Scientist: The target is a ribonuclease P protein component from an unclassified Demequina, possibly just one domain of it: MRRGSRSGRKTMVVYVERTGDASSIAGFAVSRAVGVAVVRNRVKRRLRAIAAELLPTLPAGTHLVVRALPPAAGSSYETLRRDLRDAASSALRKASL

The starting binder is a nanobody, numbered sequentially along its chain: QVQLVESGGSLVQPGGSLRLSCAASGRTISDYAMGWFRQAPGKEREFVAAINFNGSNTNYADSAKGRFTLSRDNTKNTVYLQMNSLKPDDTAVYYCAAILVAFGLDRESYYDYWGQGTQVTVSS

Structure prediction before any mutation:
């Protein structure tokens, strides 16, 4: 049985699903509410880079979906890094056990 | 929050072996990556070994490779560090650490939870 959960921070909501798959993956949703296309693409690239750093340490079969919120457009890279790690950690704790 | 308690540190002769244990409480460690670090007097705390949540990925510092083996038993909520061929340079306080989500496993700044340490002394 798959187990899913979510956790939010100022700049994003992170959804976590635990599966029986051998690998972990990340997906990203950056809506028009975040900004114009160049802004959305920048946010998506930064979140993808951060997620790539986290994927190797995640439990096997962890599927992350990161949904950017409007504050992400104006936030520092370090704020996005902290929010993603913290939200993913919180969501994974809820999904485990 | 997870609480970690190390045990098994003692005085041993060079060439000897020790098995350190890190017992966790408060939460199961089944989703946590676990690491061992050590600090010799007057030195910075340094990475020794880390193991991901299910044991499929284990990293060792160069100084530990071939001599130390890290394992976990999620049913006992415990990780173990088997240390063989001990040298005086291995003398240190050994700390167990845990992290759920991290940018890596080999830096102390990545870990959220720490034990109080167990003393290992390797001396003639």
């Amino acid at each position: 049985m798959r187990r899913g959960s979510r956790s939010g921070r100022k700049t994003m909501v992170v959804y976590v699903e635990r599966t029986g798959d051998a690998s972990s993956i990340a997906g990203f949703a950056v809506s028009r509410a975040v900004g114009v296309a160049v802004v959305r693409n920048r946010v998506k690239r930064r979140l993808r880079a951060i997620a790539a750093e986290l994927l190797p340490t995640l439990p096997a079969g962890t599927h992350l979906v990161v949904r950017a919120l409007p504050p992400a457009a104006g936030s520092s890279y370090e704020t996005l890094r902290r929010d993603l790690r913290d939200a993913a950690s919180s969501a994974l704790r809820k999904a485990s056990l | 929050q997870v609480q970690l308690v190390e045990s098994g540190g003692s005085l041993v002769q060079p060439g000897g072996s020790l098995r350190l244990s890190c017992a966790a409480s408060g939460r199961t460690i089944s989703d946590y990556a676990m690491g061992w670090f050590r600090q010799a007097p007057g030195k910075e705390r340094e990475f020794v070994a880390a193991i991901n949540f299910n044991g499929s990925n284990t990293n060792y510092a160069d100084s530990a490779k071939g001599r130390f083996t890290l394992s976990r038993d999620n049913t006992k909520n415990t990780v173990y560090l088997q240390m063989n061929s001990l040298k005086p340079d291995d003398t240190a306080v050994y700390y167990c650490a845990a992290i759920l989500v991290a940018f890596g496993l080999d830096r102390e700044s990545y870990y959220d939870y720490w034990g109080q340490g167990t003393q290992v002394t390797v001396s003639s």

Where does it sit?

Colleague: Structures and outcomes here are all computed predictions, not measurements. The site spans helical target residues, including I50, E53, L54, T57, R81, R85, A88, S89, L92 and R93, plus the L58–A60 loop, S96 and the strand residue R18.

In the binder's CDR3, L100, V101 and F103 pack against the helices, A102 makes a backbone hydrogen bond to target T57, and D112 forms a salt bridge with target R85. F53 in CDR2 rests on the target loop, while D31 in CDR1 pairs with target R18 and hydrogen-bonds to S96. Each variant is compared with its parent, the best design up to that point.

Scientist: What does V101Y in CDR3 do?

Colleague: It is predicted to impair binding. Valine nestles against target L54, L58, A88 and S89, with a backbone hydrogen bond to R85. The tyrosine variant has no reliable pose, and its ring may be too large for that space.

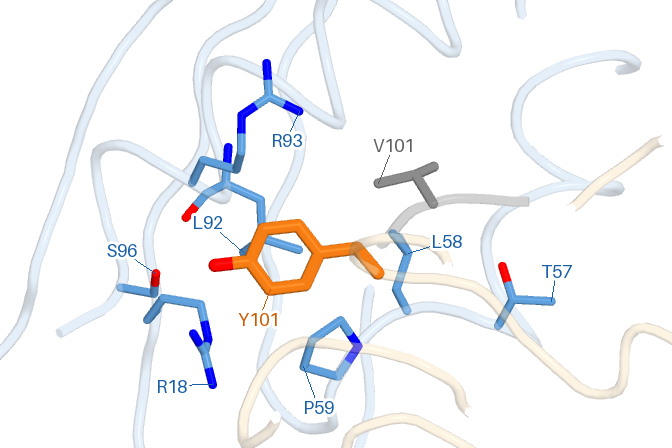
V101Y laid onto the parent's pose near target L58 and L92, with the old side chain gray, the new one orange and target residues blue. Dashes in these pictures mark polar contacts in a single prediction; some don't hold up in repeat predictions, and the text doesn't count them.

Scientist: And F53S in CDR2?

Colleague: That is a predicted gain, and it becomes the parent. Phenylalanine lies against target L58, P59 and A60, whereas serine only grazes L58 and P59. Less contact does better here, perhaps because a small side chain lets the neighboring binder residues settle.

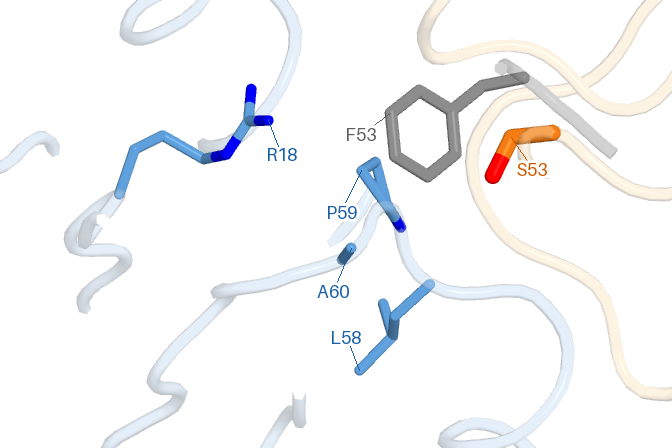
F53S beside target L58, P59 and A60.

Scientist: How about D31V in CDR1 together with F103W in CDR3?

Colleague: The pair is predicted to be very damaging. In the parent, D31 has its salt bridge to target R18 and touches P59, while F103 packs against target I50, E53, L54, R81 and R85. Valine removes the charge and tryptophan adds bulk. No dependable pose emerges, and either replacement could be responsible.

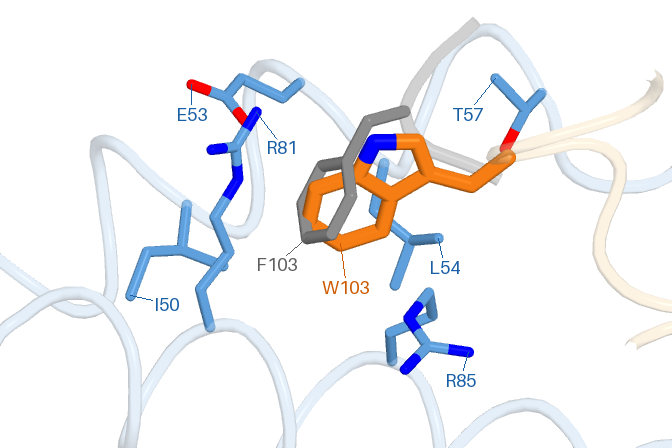
F103W among target I50, E53, L54, R81 and R85.

Scientist: What if F103W comes with I99G, also in CDR3?

Colleague: A large predicted loss, with the binder's placement uncertain. I99 only brushes target R85, but glycine could loosen the loop. Tryptophan is common to both paired variants, which makes it a suspect without isolating its effect.

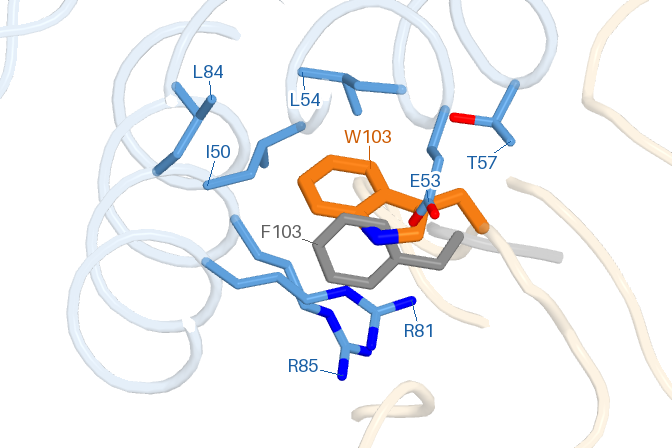
F103W near target L54, R81, L84 and R85.

Scientist: What happens with A102Y in CDR3?

Colleague: It is predicted to diminish binding sharply. Alanine's backbone hydrogen-bonds to target T57, and that close approach may leave little tolerance for a different side chain. With tyrosine, the complex has no convincing arrangement.

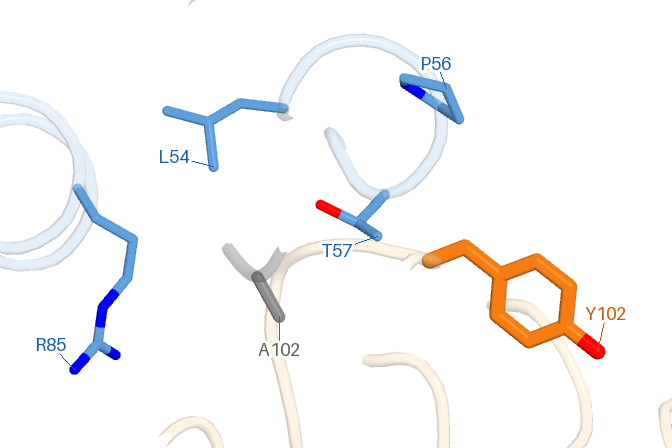
A102Y laid onto the parent's pose near target P56 and T57.

Scientist: And S53K in CDR2?

Colleague: Lysine is predicted to be highly damaging. Serine's light touch on target L58 and P59 gives way to an unresolved pose. A long, charged side chain probably suits that nonpolar stretch poorly.

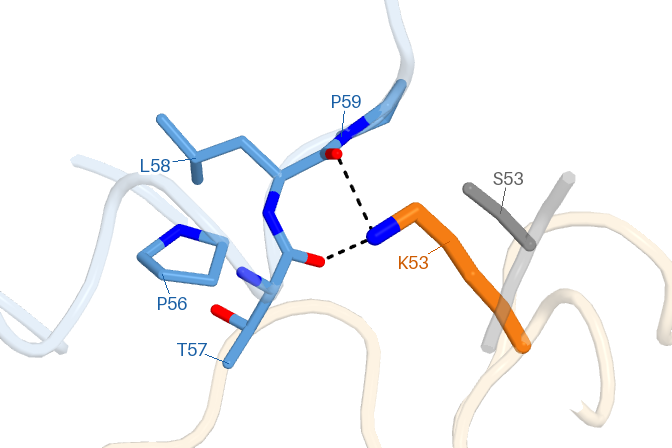
S53K beside target P56, T57, L58 and P59.

Scientist: What about F103R?

Colleague: That is predicted to impair binding severely, and no pose can be trusted. The phenyl ring sits between nonpolar target I50 and L54 and the side chains of E53, R81 and R85. Arginine might pair with E53, but it would also bring positive charge close to the target's arginines.

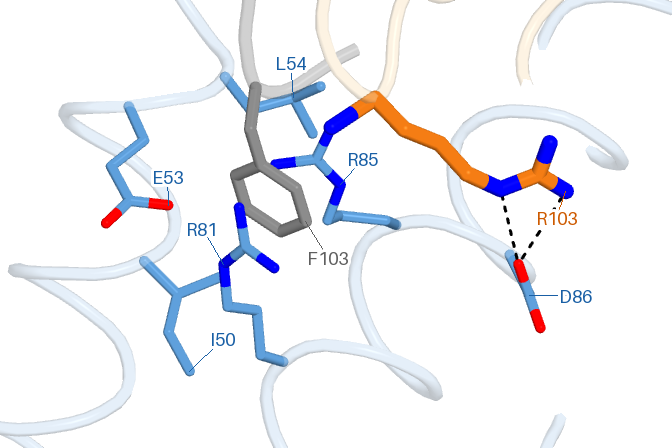
F103R among target I50, E53, L54, R81 and R85.

Scientist: How does I99V fare?

Colleague: It is predicted to boost binding substantially, so it carries forward. Valine grazes target R85 just as isoleucine does. Elsewhere, binder L105 comes to rest on target T57, and binder D112 loses a salt bridge the parent makes to target R93. The local contacts don't explain the gain, though the shorter side chain may let CDR3 sit differently.

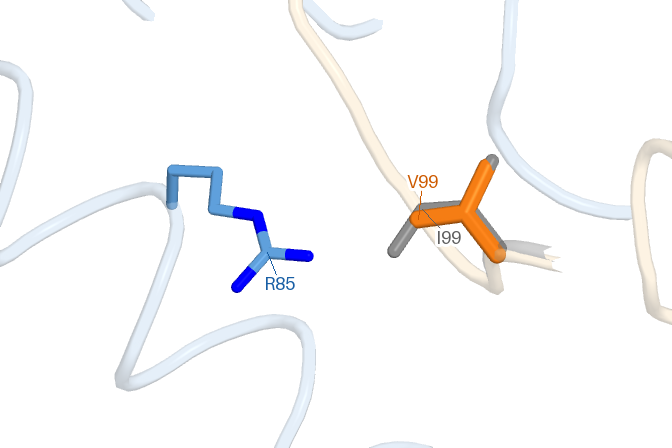
I99V beside target R85.

Scientist: And A102S?

Colleague: The result is a large predicted loss. Serine packs against target T57 and makes a backbone-to-backbone hydrogen bond with it, but the pose shifts. Binder F103 now touches T57, and D112 regains its salt bridge to target R93. Meanwhile, binder R27 loses a hydrogen bond to the R93 backbone, L100 comes away from R93, and D31 releases target S96. Even an added hydroxyl seems enough to disturb the wider fit.

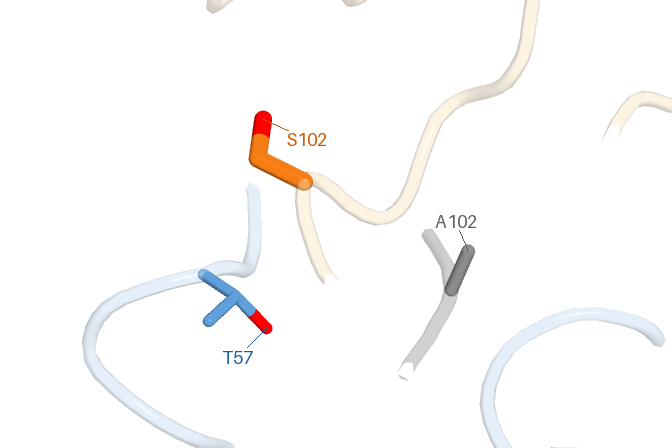
A102S beside target T57, with the parent laid onto the variant's pose.

Scientist: What does the binder's N57T do in CDR2?

Colleague: It is predicted to be tolerated, with essentially no change. Neither asparagine nor threonine contacts the target consistently, which probably explains why. The parent keeps N57.

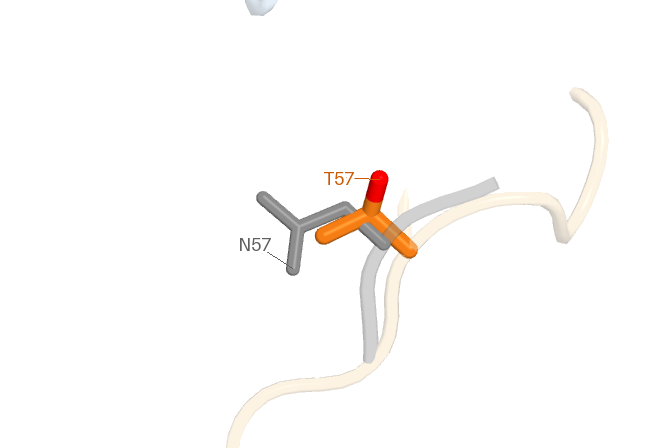
The binder's N57T, with no target residue close enough to draw.

Scientist: What about F103Y?

Colleague: Tyrosine is predicted to diminish binding greatly. The parent's packing around target I50 and L54 gives way to an uncertain pose. The ring is retained, so the likely problem is a hydroxyl lacking room or a hydrogen-bond partner.

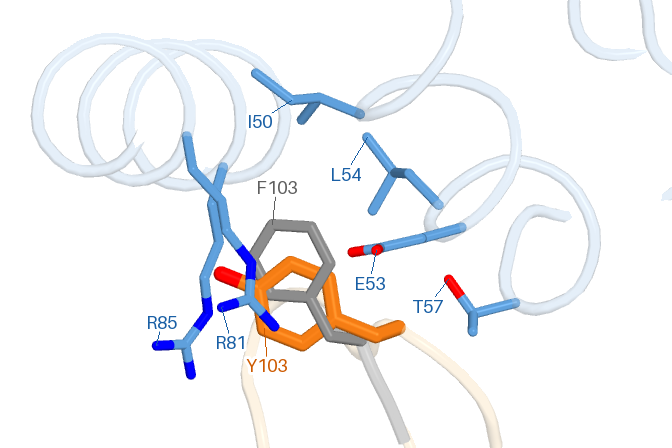
F103Y among target I50, E53, L54, R81 and R85.

Scientist: And F103D?

Colleague: A large predicted loss, with no credible pose. Target R81 and R85 could attract aspartate, but it is too short and polar to replace the ring against I50 and L54, and target E53 may repel it.

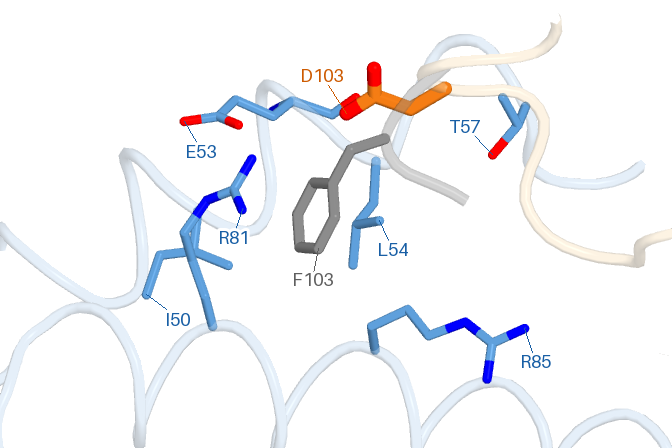
F103D laid onto the parent's pose near target E53, L54, R81 and R85.

Scientist: How does F103M compare with the parent?

Colleague: It is predicted to be very damaging, although a pose holds. Methionine still packs against target E53, L54, R81 and R85 but misses I50, and binder R27 loses its hydrogen bond to the target R93 backbone. Being nonpolar apparently isn't enough, and the flat ring's shape seems to matter.

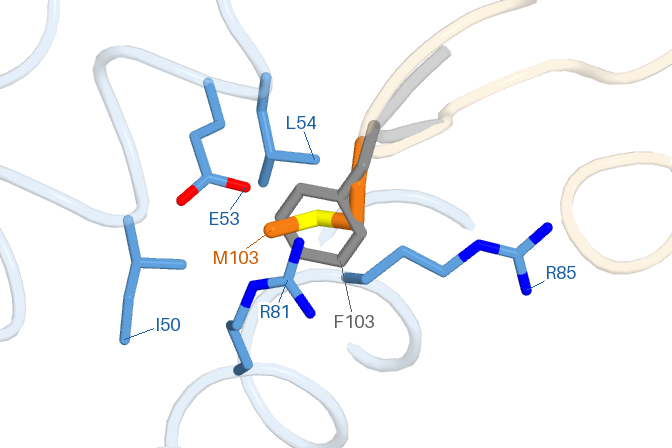
F103M among target I50, E53, L54, R81 and R85.

Scientist: What happens with S53W and A102S together?

Colleague: They are predicted to impair binding heavily. Where serine skims the target loop, W53 packs against L58 and P59 and hydrogen-bonds to the L58 backbone. S102 again packs on and bonds to target T57, which binder F103 also touches. Binder Y110 gains a backbone hydrogen bond to target R85, and binder R27 switches from the backbone of target R93 to that of S96.

As with A102S alone, binder D31 and L100 let go of target S96 and R93, respectively. That replacement could account for the loss, leaving tryptophan's own effect unclear.

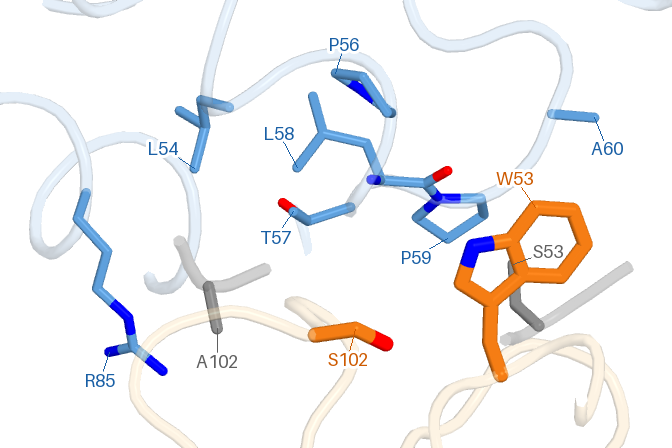
S53W and A102S near target T57, L58, P59 and A60.

Scientist: And V101N?

Colleague: It is predicted to be strongly damaging, and the pose becomes unreliable. Asparagine is close to valine in size, but would put a polar amide against target L54, L58 and A88. Together with the tyrosine result, this suggests the position needs to be both compact and nonpolar.

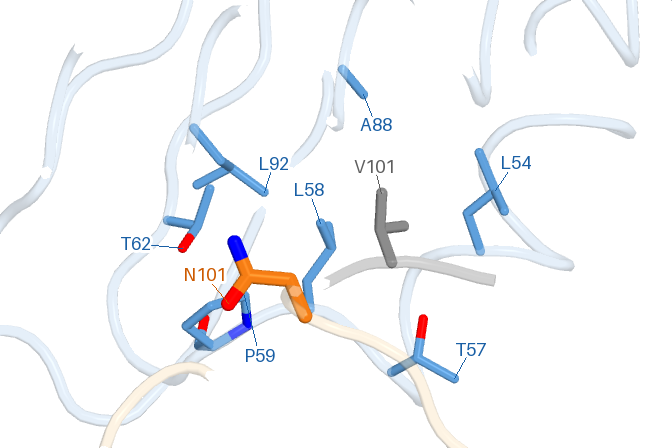
V101N laid onto the parent's pose near target L54, L58, A88 and L92.

Scientist: What about A33N in CDR1 with Y113E in CDR3?

Colleague: The pair is predicted to be highly advantageous and becomes the parent. A33 has no lasting target contact, while N33 packs against target T57 and hydrogen-bonds to its backbone. Y113 brushes target R93, and E113 makes no consistent contact. The new hydrogen bond is a plausible cause, but glutamate might also help near this arginine-rich surface, and their effects aren't separated.

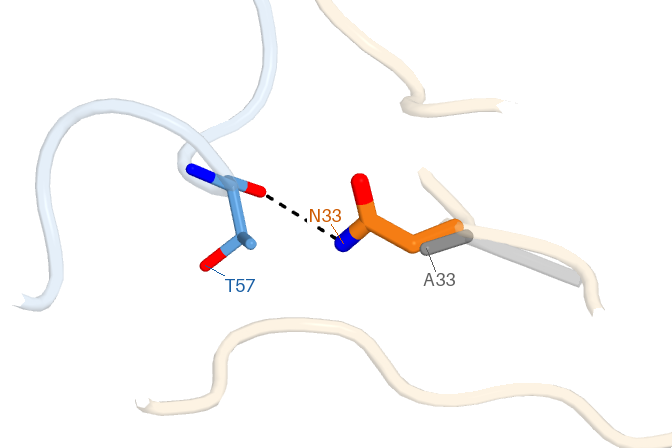
A33N beside target T57.

Scientist: And L105S in CDR3?

Colleague: That is predicted to diminish binding. Leucine packs against target T57, and serine no longer keeps hold of the target, so the lost nonpolar contact is the likely cost.

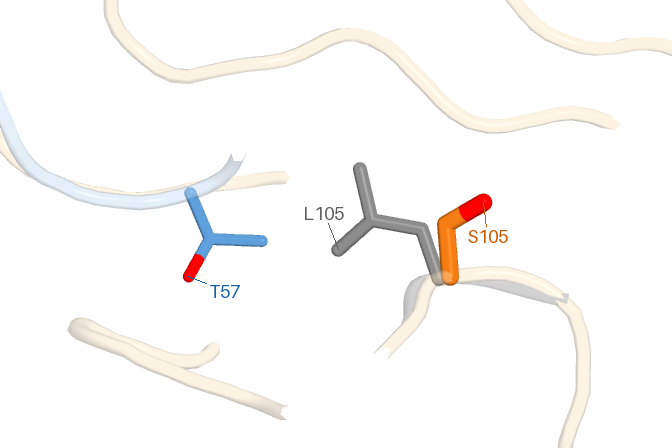
L105S beside target T57.

Scientist: Which design comes out best overall?

Colleague: The one carrying A33N, F53S, I99V and Y113E, a large predicted gain over the start, with a confidently modelled interface: QVQLVESGGSLVQPGGSLRLSCAASGRTISDYNMGWFRQAPGKEREFVAAINSNGSNTNYADSAKGRFTLSRDNTKNTVYLQMNSLKPDDTAVYYCAAVLVAFGLDRESYYDEWGQGTQVTVSS

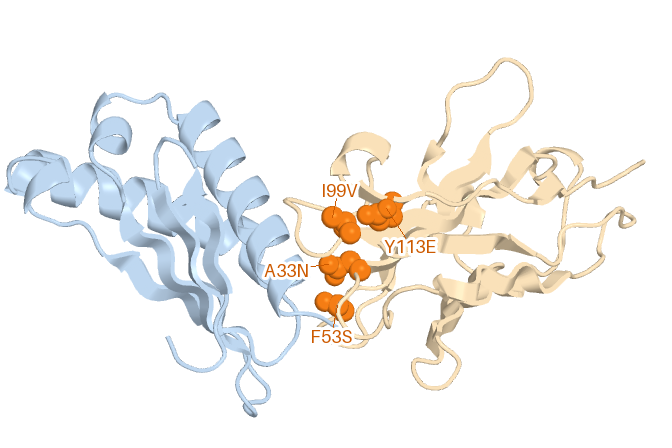
The final complex, with the target pale blue, the binder pale orange and side chains that differ from the start as orange spheres.

Scientist: So what does this target want from a binder?

Colleague: The predictions favor a closely fitted CDR3. That means compact, nonpolar V101 against target L54, L58 and A88, small A102 with its backbone bonded to target T57, and the plain phenyl ring of F103 reaching target I50. Leucines flank them, L100 on target L92 and R93 and L105 on target T57, while valine is preferred over isoleucine at binder position 99.

Polar contacts surround that core. Binder D31 and D112 pair with target R18 and R85, and binder R27, N33 and N54 bond to the backbones of target R93, T57 and L58, respectively. None of these is tested alone, and N33 is favored only in company with E113.

The predictions prefer a small serine at binder position 53 to phenylalanine or lysine. They argue against bulk or polarity at 101, anything larger than alanine among the residues tried at 102, every tested replacement of F103, and shortening L105 to serine.